# A helical minibinder against sigma-24

A surface that mixes aromatic rings, charged side chains and loops makes competing demands on a partner, which must cover nonpolar groups without stranding polar ones away from water. RNA polymerase subunit sigma-24 from Cytophagales posed this problem for a 63-residue minibinder with two helices.

Target sequence: MQAAQNDLIIWKQMISGDEKSLGKLMHLYYTALLGYGYKFVKNDDFLKDCIQDLFIDIWNKRARLAIPDSIKAYLFVSLKRRIERNISREPYTEELADRLFPHVEFSPEWWLIREESVALKTRNMADLLNSLPKRQREVVYLKYYEEMSREEISMVLSITPQTVSNLLQLAYAYLRKHWKTSAIGLLLLLLS

Starting binder: MKITQEEMIELVRPFAKIERLGFKFEVAYEENGGKLTPETIQYLADIKEYLEKFLDVVDRNEQ

Predicted starting complex, target first:
Amino acid sequence: MQAAQNDLIIWKQMISGDEKSLGKLMHLYYTALLGYGYKFVKNDDFLKDCIQDLFIDIWNKRARLAIPDSIKAYLFVSLKRRIERNISREPYTEELADRLFPHVEFSPEWWLIREESVALKTRNMADLLNSLPKRQREVVYLKYYEEMSREEISMVLSITPQTVSNLLQLAYAYLRKHWKTSAIGLLLLLLS
Amino acid sequence: MKITQEEMIELVRPFAKIERLGFKFEVAYEENGGKLTPETIQYLADIKEYLEKFLDVVDRNEQ
Repeated sequence: MQAAQNDLIIWKQMISGDEKSLGKLMHLYYTALLGYGYKFVKNDDFLKDCIQDLFIDIWNKRARLAIPDSIKAYLFVSLKRRIERNISREPYTEELADRLFPHVEFSPEWWLIREESVALKTRNMADLLNSLPKRQREVVYLKYYEEMSREEISMVLSITPQTVSNLLQLAYAYLRKHWKTSAIGLLLLLLS
Repeated sequence: MKITQEEMIELVRPFAKIERLGFKFEVAYEENGGKLTPETIQYLADIKEYLEKFLDVVDRNEQ
């Protein structure tokens, strides 16, 4: 990820009216925003529309925007709010209620791993991460997948930095405790 | 419980890198019409490196 100082320069140029700088910000953050959105809803067209509308709003409001402490965290908060708002405009159903409370999900789909033992080990890690309580999963995702600081995670999740630290420690303890009790351990026992 | 917190971090970190790079690969690959480019080839090379790091820790802890 590019240095925060470079992103800050591009942000300042954008709010001063430089359309090319808006395009640079979209290019820099599009893949990260799309990946983050997929943790909430599996719908390409919906997410792409949310991301486009997010940047249109930023452009239209540019004269009133302050310089955020973290551009990445600001964009993530803004995308999350837009996803939540647009989903809540759907008629209520049990299926829709699940979408309004999205979960973070880890998946090795890009891994077309043909070696059986490697595929099993990566699947077991994904299953272990997916077994984390929701808030712990969110912190692990933001810290390791998006490489956010404690302060950035605090901003995105609307919790204190101390709570971020506490959730991360709970996540490590959980992962360590359940490392050897994964589904593979049960399967191997049944096959023996 | 034999795995240390440091070892668990060294499983989580490279696993996350693999998934992030995999997602970047999928986005770039689709945008290029399903054709490999120097960029997408580099993503695959990086994935291989992190996968080796991940498996090294897994293998050390499968006693």

All structures and binding changes described here were computed, not measured in the laboratory. Each design was made by editing the baseline, the best binder up to that point.

## The first helix and the target's tyrosines

With Q5E, the predicted result was a loss of binding. The binder's Gln5 had rested on target Tyr172, and glutamate kept that contact while reaching target Arg176 without forming a salt bridge. Binder Ile3 lost its contact with target Trp179, but the local contacts offered no clear explanation.

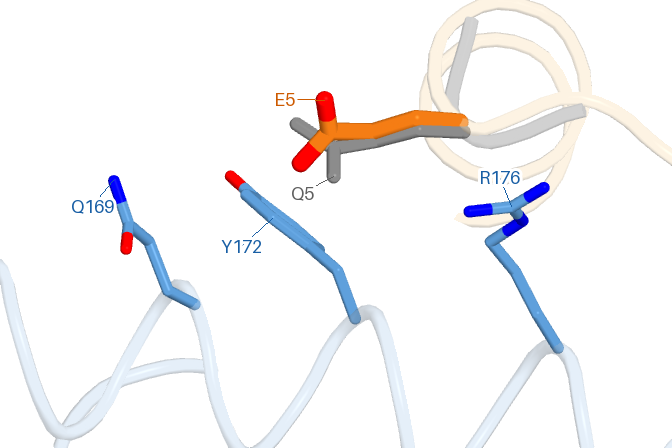
Q5E beside target Gln169, Tyr172 and Arg176, with the old side chain gray, the new one orange and target residues blue. In every panel, a dashed line is a polar contact in that particular model; the discussion ignores those that don't recur across predictions.

The binder with V12I/K17Q was expected to bind more avidly, and it became the baseline. Ile12 kept valine's contacts with target Met125 and Tyr144 and added Tyr172 and Leu175. At position 17, a salt bridge to target Glu147 gave way to a hydrogen bond with the Tyr144 backbone. Fuller nonpolar packing, the new bond or both could have accounted for the gain.

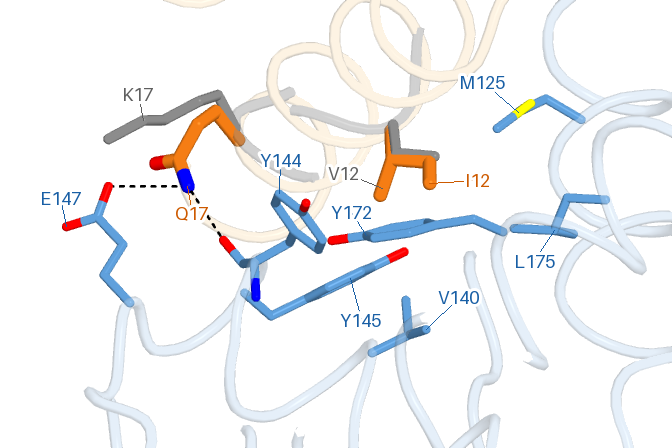
V12I/K17Q among target Met125, Tyr144, Glu147, Tyr172 and Leu175.

For A16R, the computed verdict was strongly unfavorable. Binder Ala16 had nestled against target Tyr144 and Tyr145, whereas the arginine design could not be placed reliably on the target. A long, charged side chain probably could not fit where a methyl group had sat.

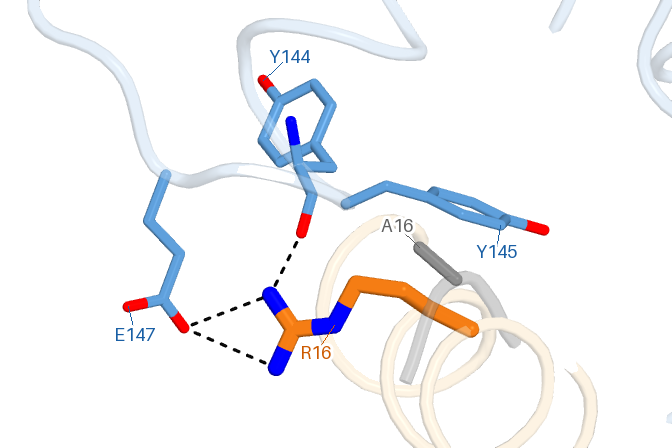
A16R beside target Tyr144, Tyr145 and Glu147.

## The second helix and the flanks of the first

Predicted binding strength for E26S/F54E fell far below the baseline, again without a dependable model of the complex. Binder Glu26 had made no lasting contact, but Phe54, on the second helix, had covered target Lys121, Thr122 and Met125. Replacing that ring with a carboxylate seemed the likelier cause, although neither edit was tested alone.

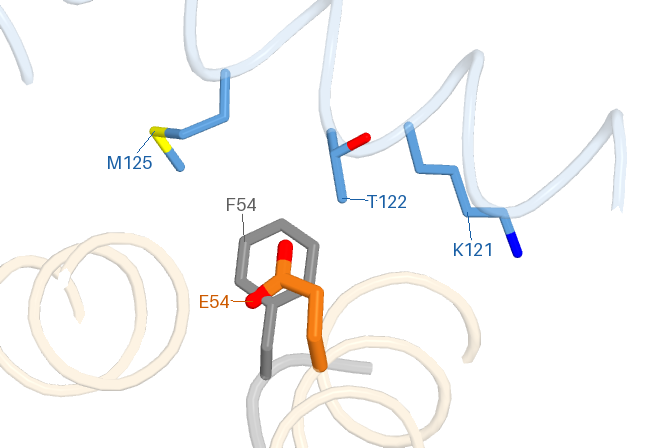
F54E beside target Lys121, Thr122 and Met125.

E26V/E62K hurt modelled binding severely. The binder's Val26 found a contact with target Phe106, while Lys62 gave up the salt bridge that glutamate had made with target Lys121. Reversing a charge near that lysine may have outweighed the new packing, but valine could also have contributed to the loss.

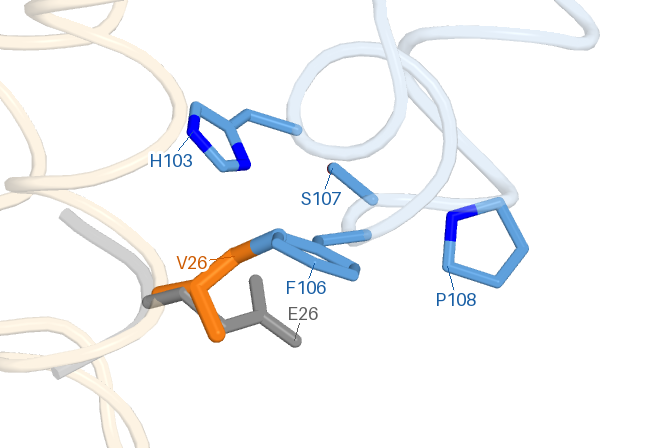
E26V beside target His103, Phe106, Ser107 and Pro108.

When the binder took on I9F/I47Q, the computed result was weaker binding. Its Ile9 had spanned target Tyr144 and Tyr172, whereas phenylalanine touched only Tyr172, which binder Gln5 no longer reached. On the second helix, Gln47 met target Trp111 where isoleucine had met Trp110. Either edit could have left an aromatic surface less well covered.

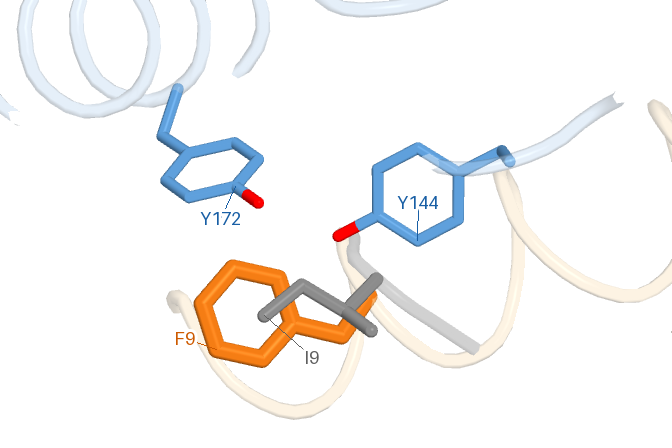
I9F beside target Tyr144 and Tyr172.

The I9W/I18M binder was predicted to bind far less avidly than the baseline. Its Trp9 retained target Tyr144 but lost Tyr172, and Met18 merely brushed target Trp110 and Thr122, as isoleucine had brushed Phe106. Farther along, binder Lys24 gained target Thr31 while binder Phe23 lost target Tyr38, suggesting that the pair had disturbed the seating of the helix.

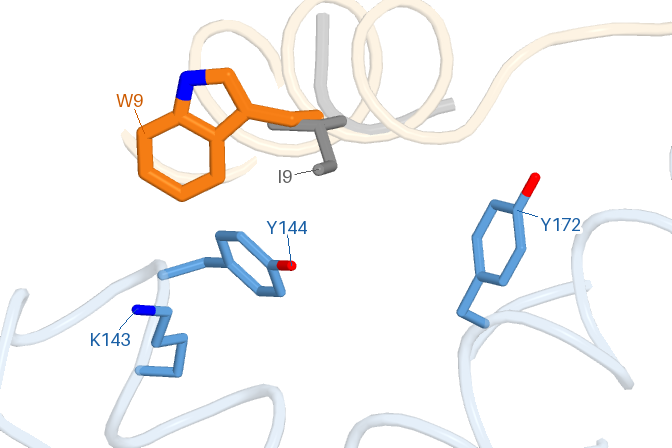
I9W beside target Lys143, Tyr144 and Tyr172.

The prediction for Q5R/F54L was strongly unfavorable. Binder Arg5 touched target Arg176 as well as Tyr172, but Leu54 held none of phenylalanine's contacts. The binder shifted, and target Lys121 lost both its packing with binder Leu55 and its salt bridge with binder Asp59. This again implicated the Phe54 ring as an anchor, without isolating it.

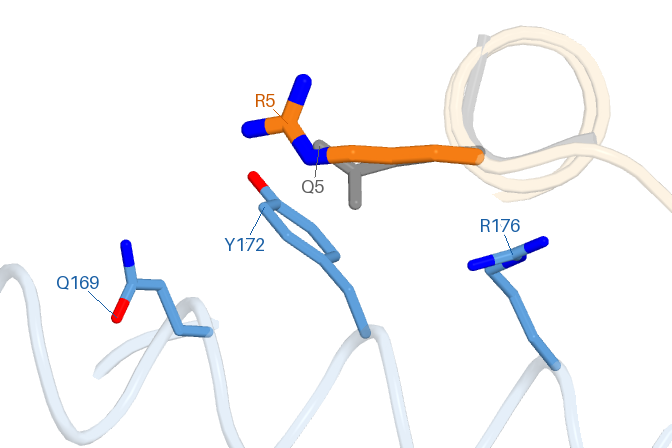
Q5R beside target Gln169, Tyr172 and Arg176.

## Around target Tyr145 and the neighboring loop

Modelled binding strength for E19L was higher than for the baseline, and the edit was carried forward. Binder Glu19 had formed a salt bridge with target Lys39 and a hydrogen bond with Tyr145, while lying against Val104 and Tyr145. Leucine instead settled against target Phe101 and Tyr145, and binder Gln17 and Leu51 gained contacts with target Glu147 and Ile113, respectively. Glutamate's polar bonds may not have repaid the cost of removing water from its charge.

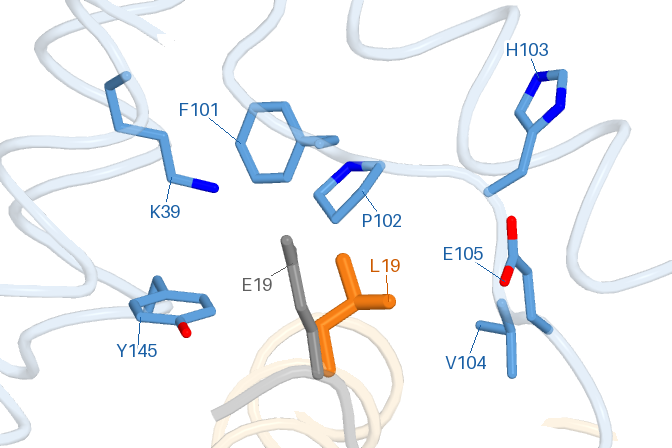
E19L among target Lys39, Phe101, Val104 and Tyr145.

F23I hurt predicted binding. The binder's Phe23 had lain across target Thr31, Leu34, Gly35 and Tyr38, whereas isoleucine only grazed Thr31 and Tyr145. Glycine leaves a shallow hollow on a helix, which a flat ring probably covered better than a shorter, branched chain could.

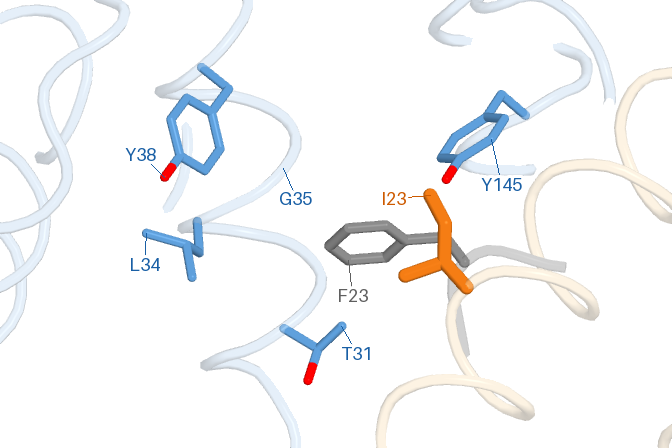
F23I beside target Thr31, Leu34, Gly35, Tyr38 and Tyr145.

With I9L/E26W, the expected result was a loss of binding. Binder Leu9 kept target Tyr172 but lost Tyr144, and Trp26 found no stable partner where glutamate, in this baseline, had hydrogen-bonded to target Trp110. No replacement for Ile9 had spanned both tyrosines, although each came with another edit that might have shared the blame.

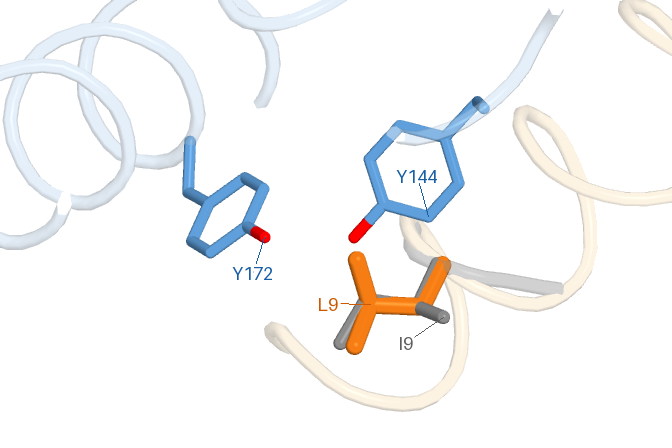
I9L beside target Tyr144 and Tyr172.

The binder with A16F/Q17N was computed to bind far less avidly. Its Phe16 added target Leu129 and Val140 to alanine's contacts, while the shorter Asn17 lost the hydrogen bond to the target's Tyr144 backbone. Binder Arg20 gained backbone hydrogen bonds, but Ile9, Leu11 and Leu19 parted from target Tyr144, Met125 and Phe101, respectively. Crowding at position 16 would fit both this result and A16R, though the lost bond may also have mattered.

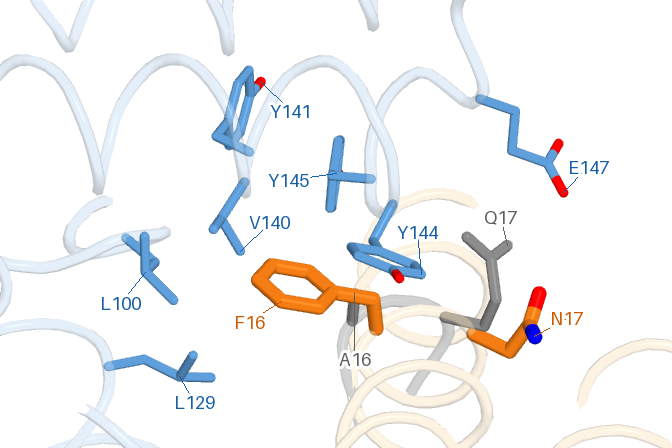
A16F/Q17N among target Leu129, Val140, Tyr144, Tyr145 and Glu147.

## The edges of the interface

For I3V/T4S, the computed verdict was neutral, and the baseline stayed. In the binder's opening loop, Val3 lost its packing against target Arg176 but kept the backbone hydrogen bond to it and the contact with Trp179. Ser4, like threonine, only skimmed Arg176. A bond made through the backbone plausibly tolerated the smaller side chains.

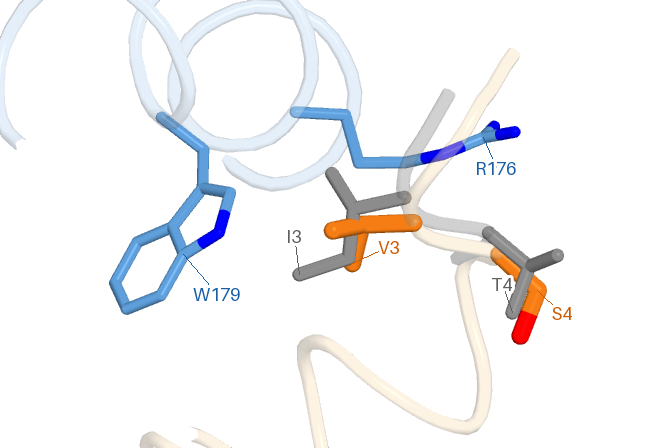
I3V/T4S beside target Arg176 and Trp179.

Predicted binding strength for R20A/G22Q rose above the baseline, and both edits were kept. Binder Ala20 still touched target Tyr145, as arginine had. Gly22 had hardly reached target Trp110, whereas glutamine lay against target Glu105 and hydrogen-bonded to its backbone. Binder Ile18 and Leu19 also gained target Val104 and Pro102, respectively. Closer engagement of this loop was a plausible cause, though removing arginine could have helped too.

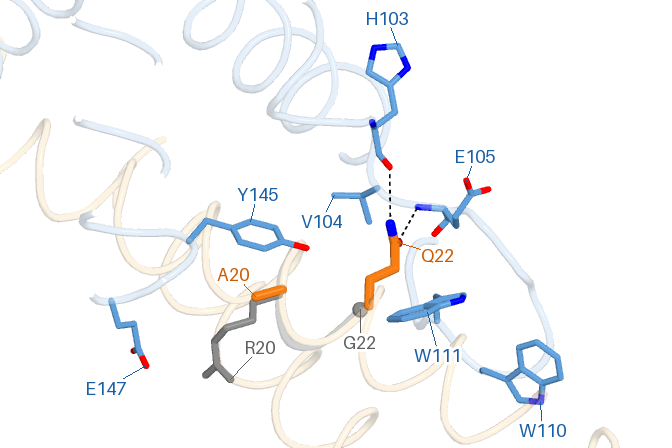
R20A/G22Q among target Val104, Glu105, Trp110 and Tyr145.

Q5K neither helped nor hurt modelled binding appreciably and was not retained. The binder's lysine kept target Tyr172, touched Arg176 and hydrogen-bonded to Gln169. At a rim, such additions may simply replace equally good interactions with water.

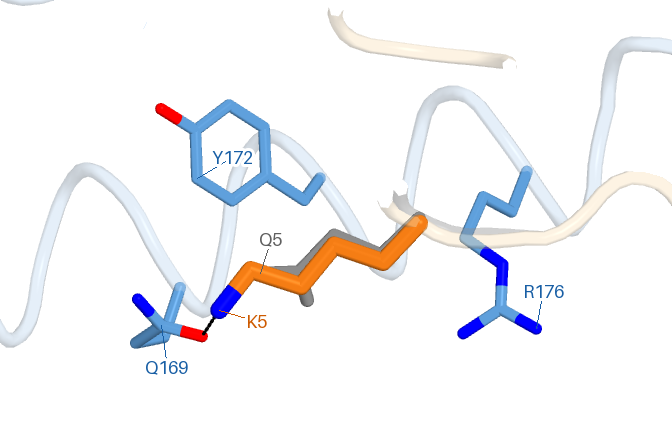
Q5K beside target Gln169, Tyr172 and Arg176.

When the binder took on Q22R/V58Y, predicted binding was essentially unchanged, and the baseline stood. Its Arg22 exchanged target Glu105 for a hydrogen bond to the His103 backbone and contact with Phe106. Binder Tyr58 kept target Lys121, added Trp179 and hydrogen-bonded to Asn124. The contacts did not explain the absence of a gain.

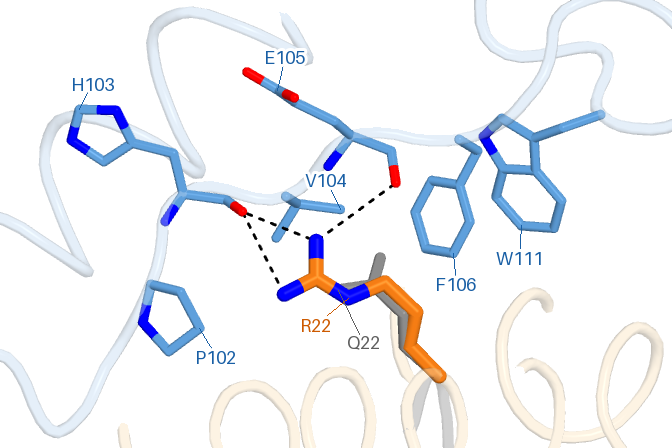
Q22R beside target His103, Glu105 and Phe106.

## The middle of the first helix

The I12L/A20F binder was expected to bind less avidly than the baseline. Its Leu12 added target Met125 and Leu129 to isoleucine's current contacts, and Phe20, like alanine, met only target Tyr145. Meanwhile binder Ile9, Leu11 and Ala16 lost target Tyr144, Met125 and Tyr145, respectively. The altered shapes apparently fitted at their neighbors' expense.

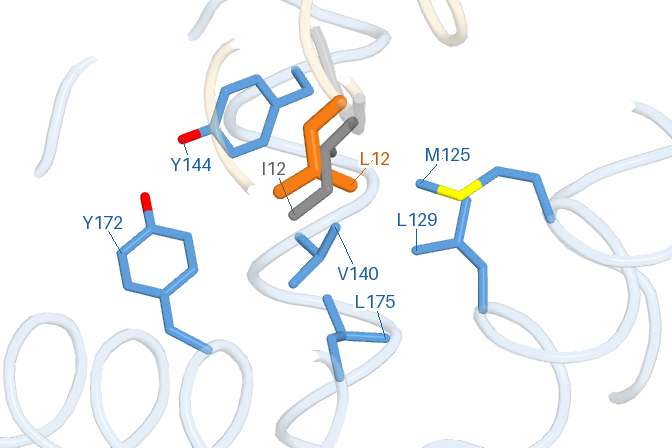
I12L among target Met125, Leu129, Tyr144, Tyr172 and Leu175.

The prediction for I18W was strongly unfavorable. Binder Ile18 had rested on target Val104, but tryptophan found no lasting partner and the binder moved. Its Leu11, Phe15 and Leu19 lost target Met125, Val104 and Pro102, respectively, suggesting that the indole was too bulky for the original arrangement.

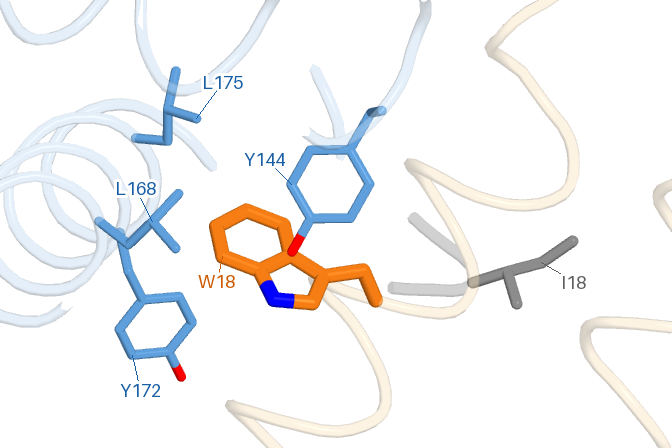
I18W, with the old binder laid onto the new pose, beside target Tyr144, Leu168, Tyr172 and Leu175.

## The whole interface

The best design carried V12I/K17Q/E19L/R20A/G22Q. It was predicted to bind far better than the starting binder, with a confidently modelled interface.

Final binder: MKITQEEMIELIRPFAQILALQFKFEVAYEENGGKLTPETIQYLADIKEYLEKFLDVVDRNEQ

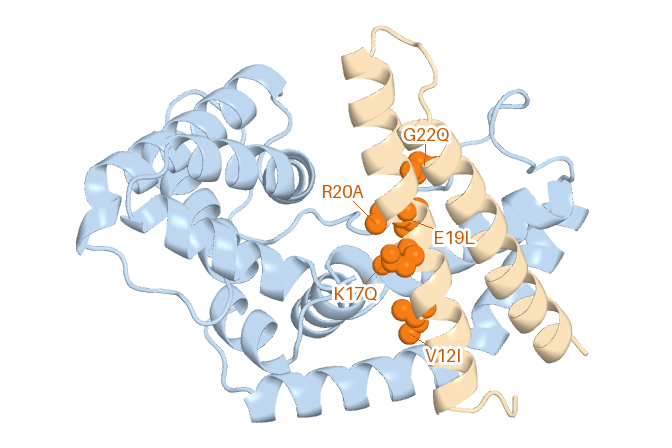
The final complex, with the target pale blue, the binder pale orange and side chains that differ from the start as orange spheres.

The predictions favored a continuous nonpolar face on the binder's first helix: isoleucines at 9 and 12 against target Tyr144 and Tyr172, a small residue at 16, leucine at 19 between target Phe101 and Tyr145, and a flat ring at 23. Binder Met8, Leu11 and Phe15 completed that face but were never varied. On the second helix, the favored designs kept Phe54 against target Met125 and acidic side chains near target Lys121. Glutamines at binder positions 17 and 22 supplied hydrogen bonds to the target's backbone, though each arrived with another edit.

The predictions disfavored bulky replacements at 16 and 18, glutamate at 5, and designs lacking the ring at 23 or 54. Extra contacts alone were a poor guide, especially when they came at the cost of neighboring nonpolar packing.